Engineer: The target is a transcriptional regulator from Weissella, possibly just one domain of it: MADKLDHILSDYFTGRLDANIKASELVKQFGQAINQRHLDMWLFQSHVIGSVLQLESEQHIKTFRARYGNHDSWDDVAIEASVDKRTCQRWRDSFKNKLKNVL

The starting binder is a nanobody: QVQLVESGGGLVQPRGSLRLSCAASGFTFSITANSWYRQAPGKEREMVSTILARTGSANYSDSVKGRFTISRDNAKNTVYLHMNSLKPEDTAVYYCNASAGGRFPWGQGTQVTVSS

Computed backbone of the complex, before any changes:
Amino acid sequence: MADKLDHILSDYFTGRLDANIKASELVKQFGQAINQRHLDMWLFQSHVIGSVLQLESEQHIKTFRARYGNHDSWDDVAIEASVDKRTCQRWRDSFKNKLKNVL
Amino acid sequence: QVQLVESGGGLVQPRGSLRLSCAASGFTFSITANSWYRQAPGKEREMVSTILARTGSANYSDSVKGRFTISRDNAKNTVYLHMNSLKPEDTAVYYCNASAGGRFPWGQGTQVTVSS
């Protein structure tokens, strides 16, 4: 069951979050009104996720990108990482727990 | 080269105050957000506070809300953490970071020690 944070992570890893930011900045650059509350929210989400990811190993980042960016099943993610599925889920839970304190 | 330099750490008694600073230099893209993180011995680094550069809108972890204030001087490209009512559990290395141009650089940290 995907929660709100899973949706935000999918937006981050698919590139949709960055695309929303860039689109809003472009509209603003041409002097047109934007939804500033949304832009601020997207910048905040991007900052928090990007910053916390730098505390993660490359292996963890690859599993999260596979899950949230490519929408691979946890079974496929585990095969690619050469670990059991429960290990990948523990990495996910630890990562999400760091984000839940702020997002 | 982009650089973030934290300063202002030190030894302080309980209920004391400190102000941390984090000065940014060498950035080619505007900083859009800063955070302060901290890492106590044997623990993972945790986010303490975040601020958006454009609005000054700030968020805090529950453990510091009401005691810590993050602020940013855009002209000096410097972010601050005003720490009041300090407790021994606030003892940690404090790190600042930034978001700029899709990158998230970190400083090297400043030690804050609150005596027990």

Where do they meet?

Analyst: On a helical surface of the target, with each chain numbered sequentially rather than by an antibody scheme. Target H47 is surrounded by binder A33, S35, S99 and F104. On one side, CDR2 covers target D40, L43 and F44. On the other, the nanobody's framework lies against target V48, S51, L55 and V102, and binder E44 forms a salt bridge with target K98. All structures and changes in binding here are predictions, not measurements.

Engineer: Mutations are always in the binder. The first mutant combines L52N and S99I. L52 rests against target D40, L43 and F44, while S99 hydrogen-bonds to target H47.

Analyst: It is far inferior by the score, with no reliable pose. Asparagine may cover the greasy patch poorly, and isoleucine cannot make serine's hydrogen bond. Either could be responsible.

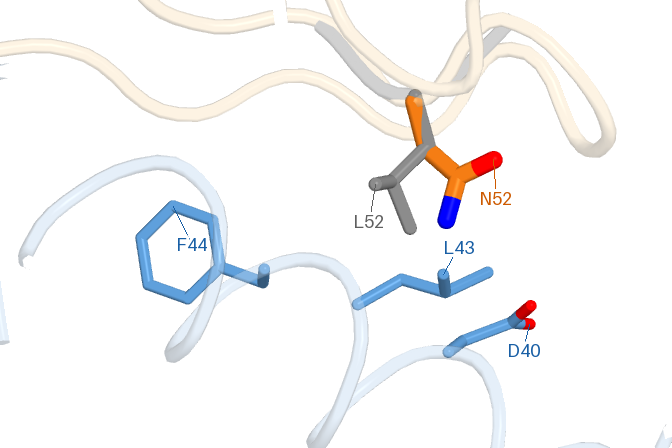
L52N overlaid on the starting pose by target D40, L43 and F44, with the old side chain gray, the new one orange and target residues blue. Here and below, any dashes link polar atoms that lie close in one sampled model; the text goes by what most predictions agree on, which may be fewer bonds.

Engineer: What about A33K with T55A? A33 sits against target H47, and T55 grazes target D40.

Analyst: The pair is predicted to be very harmful, and the binder's placement becomes uncertain. Lysine may not fit where alanine did, but its effect is not isolated.

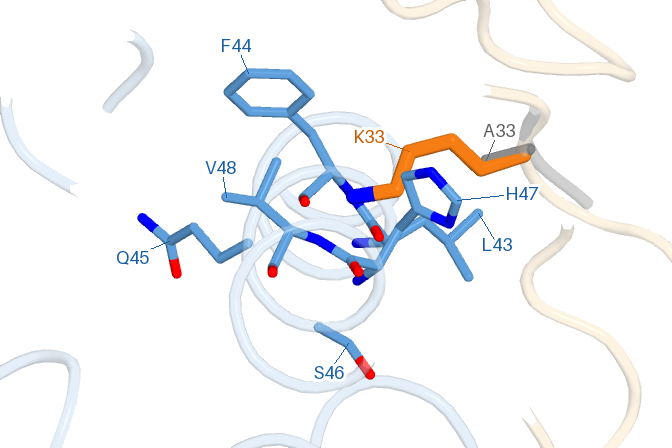
A33K overlaid on the starting pose near target F44 and H47.

Engineer: Next come N34P and R54S. N34 only brushes target H47. R54 touches target Q36 and forms a salt bridge with D40, but lies near the like-charged K28.

Analyst: This mutant is predicted to bind much more weakly, without a dependable pose. Proline removes a backbone hydrogen-bond donor and could distort the strand leaving CDR1, though serine may contribute too.

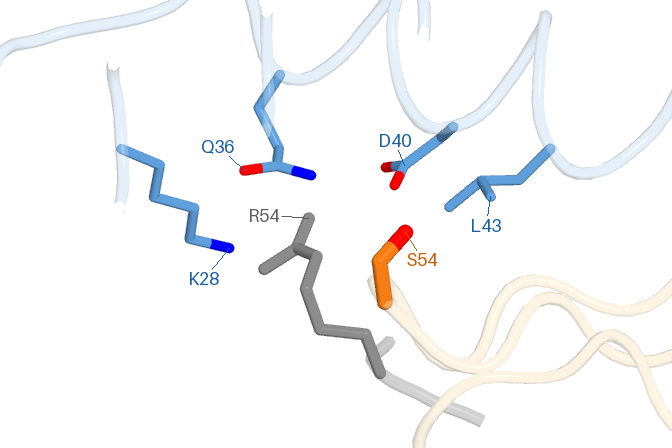
R54S overlaid on the starting pose near target K28, Q36 and D40.

Engineer: And A98R alone? The alanine makes only slight contact with target H47.

Analyst: It is far inferior by the score, and no trustworthy complex emerges. The base of CDR3 probably cannot accommodate a long, charged side chain.

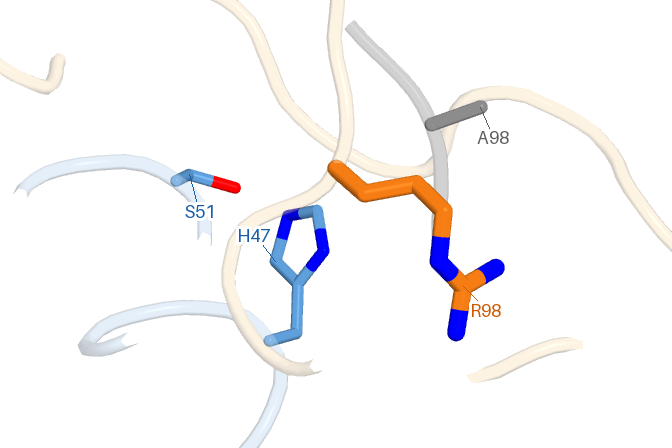
A98R overlaid on the starting pose near target H47 and S51.

Engineer: How about A98D with S99D, replacing that alanine and the serine bonded to target H47?

Analyst: They are predicted to be very harmful, again leaving the pose unresolved. Together with the arginine result, this suggests that position 98 dislikes charge, although adjacent aspartates could also repel each other.

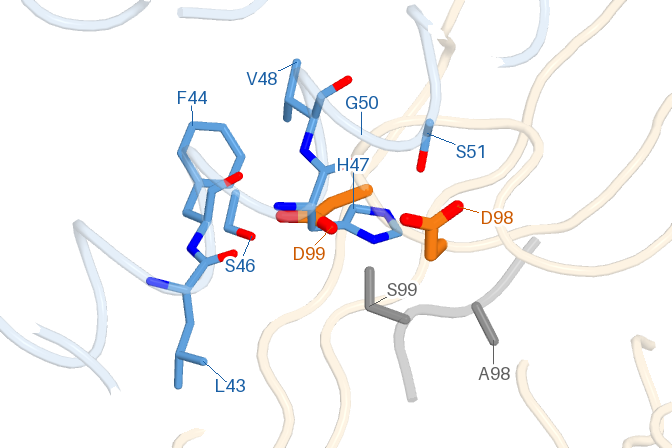
A98D and S99D overlaid on the starting pose near target H47, G50 and S51.

Engineer: N97 hydrogen-bonds to target S51. What does N97D do?

Analyst: It is predicted to bind more weakly. Aspartate keeps the bond, but contacts fade elsewhere, including binder S35 against target H47 and binder Y37 against target V52. Partly burying a charge may cost more than the bond repays.

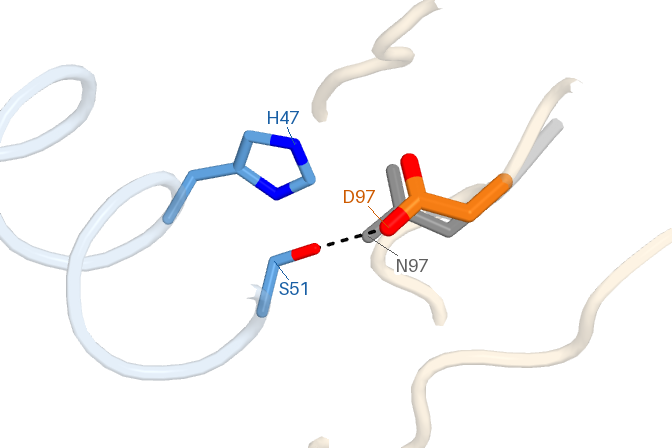
N97D beside target H47 and S51.

Engineer: Take S35N with T50Y. S35 hydrogen-bonds to target H47, and T50 leans on target F44.

Analyst: That mutant is far inferior by the score, with no credible pose. Both replacements are larger, so crowding is plausible at either position.

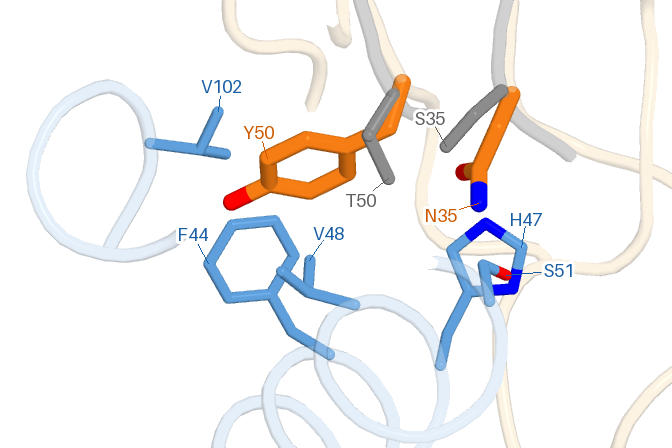
S35N and T50Y overlaid on the starting pose near target F44, H47 and V48.

Engineer: S35T and S99Y replace both serines that hydrogen-bond to target H47. How do they fare?

Analyst: Binding is predicted to be much weaker, and the arrangement is uncertain. Both keep a hydroxyl, but an added methyl or ring may leave it badly placed beside the histidine.

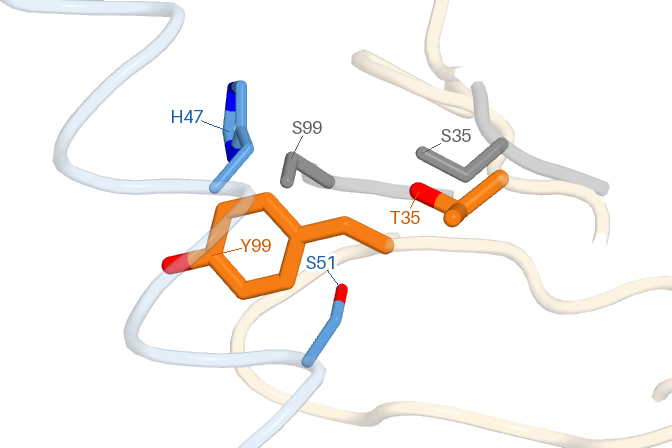
S35T and S99Y near target H47 and S51.

Engineer: S99D returns, now with F104H. Besides the serine's bond to target H47, this affects a ring lying across target H47, G50, S51 and Q54.

Analyst: The pair is predicted to be harmless but no real gain, so the start remains the working design. D99 touches target H47 without the hydrogen bond, and H104 covers the same residues as phenylalanine. That bond seems dispensable here, which casts more suspicion on A98D in the earlier pair.

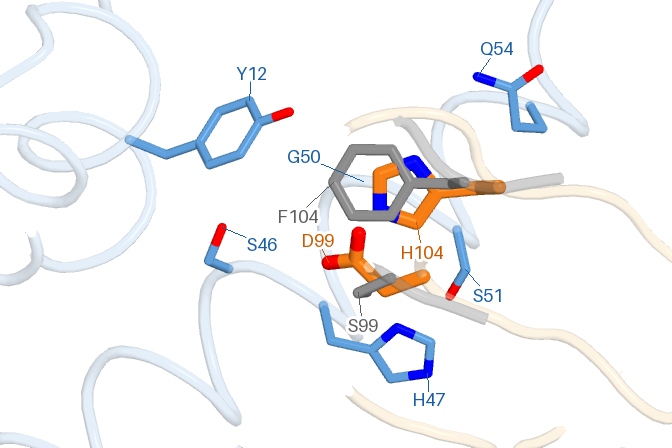
S99D and F104H near target H47, G50, S51 and Q54.

Engineer: What happens with A33P, at the alanine against target H47?

Analyst: It is predicted to be harmful. Proline makes no lasting target contact, and the pose shifts: binder S35 loses its bond to target H47, while binder T50 gains one. A more constrained CDR1 backbone may seat the binder differently.

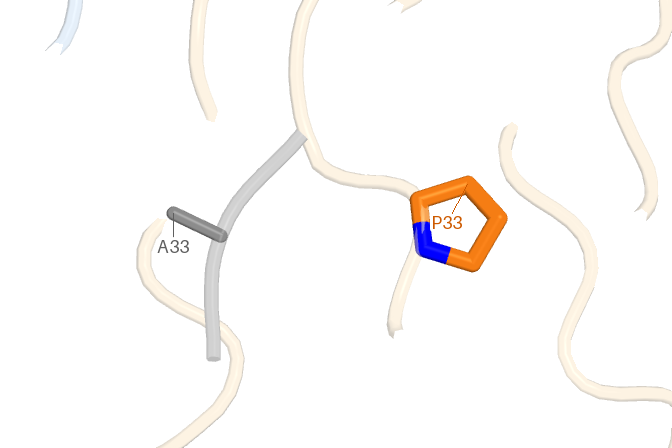
A33P with the old binder overlaid on the new pose, and no target residue near enough to draw.

Engineer: And L52F, where leucine spans target D40, L43 and F44?

Analyst: It is inferior by the score. The ring keeps target L43 and F44 but loses D40, and binder Y37 stops resting against target S51 and L55. Shape seems to matter here as well as hydrophobicity.

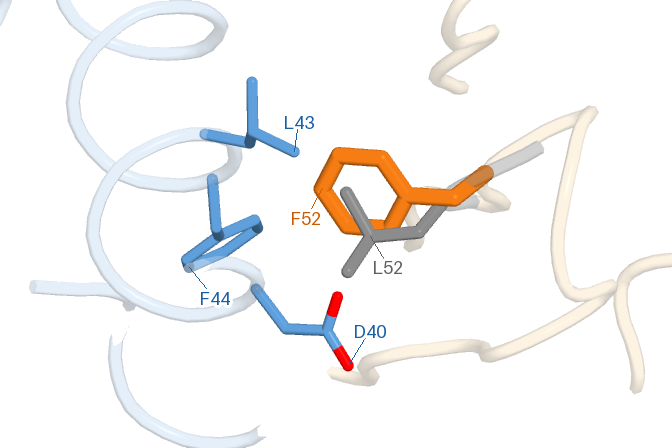
L52F beside target D40, L43 and F44.

Engineer: A53 has no consistent contact with the target. What about A53T?

Analyst: It is about level by the score and is not kept. Threonine also stays clear of the target, which probably explains the tolerance. Binder R54 gains a salt bridge to target E25, but other contacts are lost.

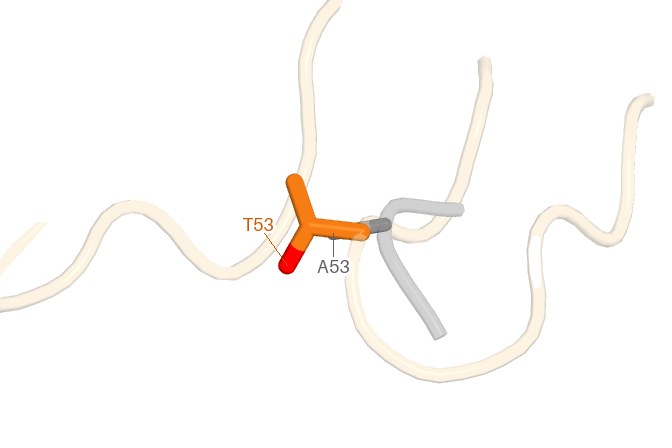
A53T, with no target residue close enough to appear.

Engineer: Now N34V with L52E. N34 skims target H47, and L52 covers target D40, L43 and F44.

Analyst: This mutant is predicted to bind more weakly. V34 still only skims the histidine. E52 touches target L43 and F44 and bonds to the F44 backbone, but loses D40, while binder S99 loses its bond to target H47. Glutamate near an aspartate and a greasy patch is the likelier culprit, though it is not tested alone.

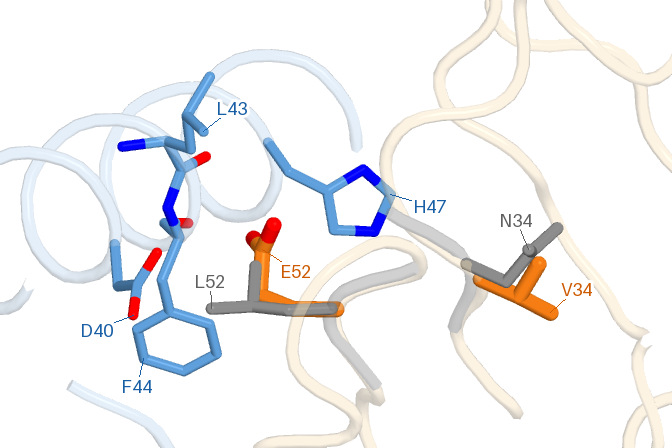
N34V and L52E near target D40, L43, F44 and H47.

Engineer: Consider R54K with F104Y. R54 contacts target Q36 and D40 near K28, and F104 lies over target H47, G50, S51 and Q54.

Analyst: The mutant is superior by the score and becomes the working design. K54 has no stable target contact, so the arginine's salt bridge appears unnecessary. Y104 keeps target G50, S51 and Q54 but leaves H47. The contacts do not explain the gain, and neither mutation can take sole credit.

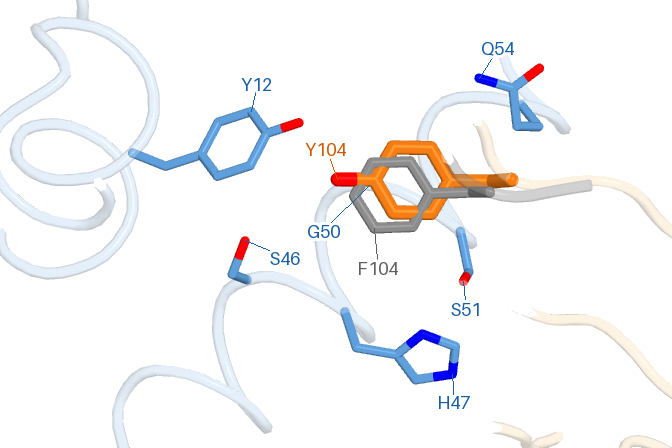
F104Y near target H47, G50, S51 and Q54.

Engineer: On that background, what do T50V and T55S do? T50 touches target F44, and T55 now lies against target Q36.

Analyst: They are predicted to bind much more tightly, and both join the working design. V50 reaches target H47 as well as F44, and S55 hydrogen-bonds to target D40. Binder Y37 gains a bond to target S51 as binder N97 loses its own. Valine swaps threonine's hydroxyl for a methyl, which may suit the neighboring rings, while serine offers the acid a partner. Their shares cannot be separated.

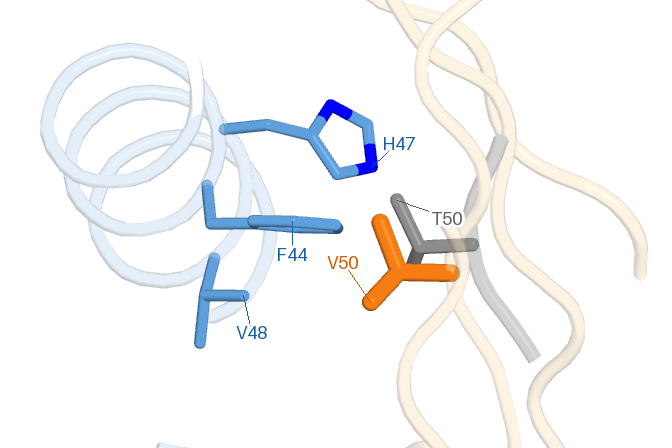
T50V beside target F44, H47 and V48.

Engineer: Then V50A with N59Y? V50 contacts target F44 and H47, and N59 contacts F44.

Analyst: The pair is predicted to be harmful and is dropped. Both new residues touch target F44, but alanine no longer reaches H47, and binder Y37 loses its bonds to target S51 and the V52 backbone. The smaller residue may leave a gap, though the tyrosine could also be at fault.

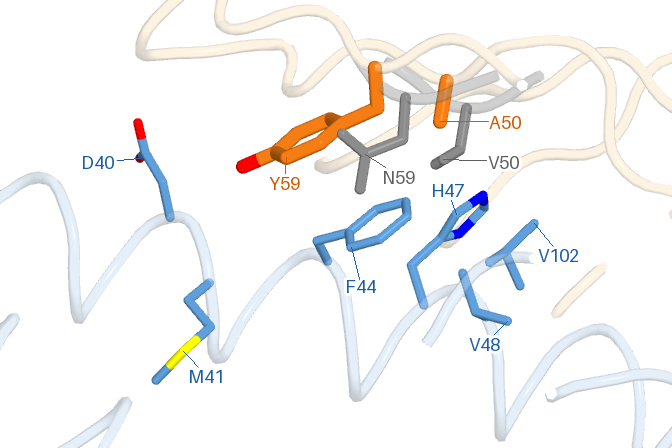
V50A and N59Y near target F44, H47 and V48.

Engineer: What about N34V by itself, at the asparagine that grazes target H47?

Analyst: It is predicted to be helpful and is carried forward. Valine hardly touches the histidine either, but binder N97 regains its bond to target S51, while binder Y104 gives up a contact with H47. The benefit is probably indirect, perhaps from valine's preference for a strand. It also points to L52E as the earlier liability, although the background differs.

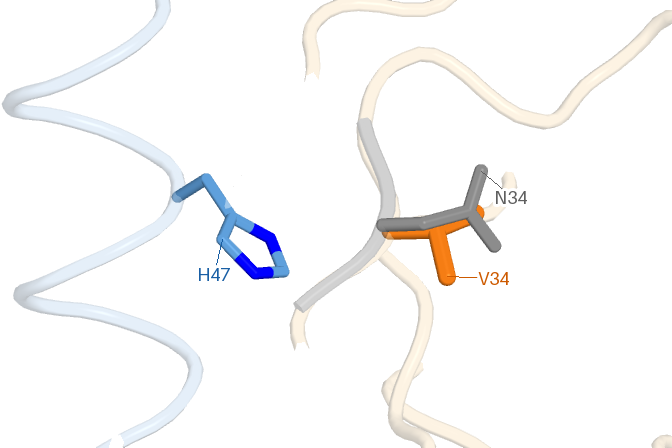
N34V near target H47.

Engineer: Which design comes out best overall?

Analyst: This last one, carrying N34V, T50V, R54K, T55S and F104Y. It is far superior to the start by the score, and its interface is predicted with confidence.

Its sequence is: QVQLVESGGGLVQPRGSLRLSCAASGFTFSITAVSWYRQAPGKEREMVSVILAKSGSANYSDSVKGRFTISRDNAKNTVYLHMNSLKPEDTAVYYCNASAGGRYPWGQGTQVTVSS

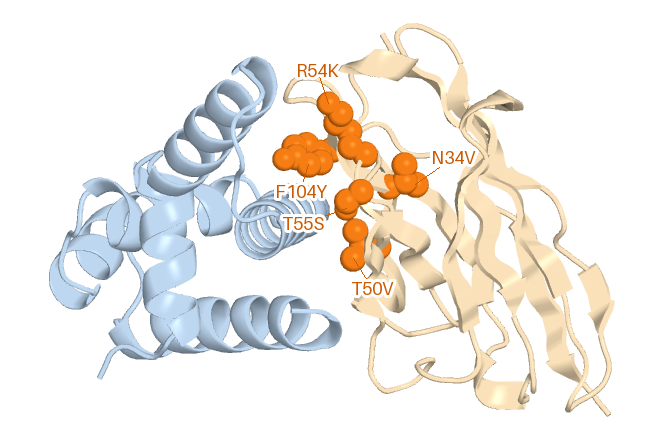
The final complex, with the target pale blue, the binder pale orange and side chains that differ from the start as orange spheres.

Engineer: So what does this target want from a binder?

Analyst: The predictions favor small side chains around target H47: binder A33, with S35 and S99 supplying hydrogen bonds. Around target L43 and F44 they favor medium aliphatic residues, with leucine at binder 52 preferred to every replacement tried and valine at 50 in the best design. Target D40 takes hydrogen bonds from binder S55 and S57 and seems not to need a salt bridge.

Further along, target S51 pairs with the neutral polar groups of binder Y37 and N97, and a ring at binder 104 covers target G50, S51 and Q54. The framework completes the interface, with binder W106 and R45 against target L55, binder M47 against target V48 and V102, and binder E44 paired with target K98. Away from close contact, valine is favored at binder 34.

The predictions argue against charge at binder 97 or 98 and proline at 33. Less certainly, since those mutations come in pairs, they also discourage polar residues at 52, proline at 34 and added bulk around target H47.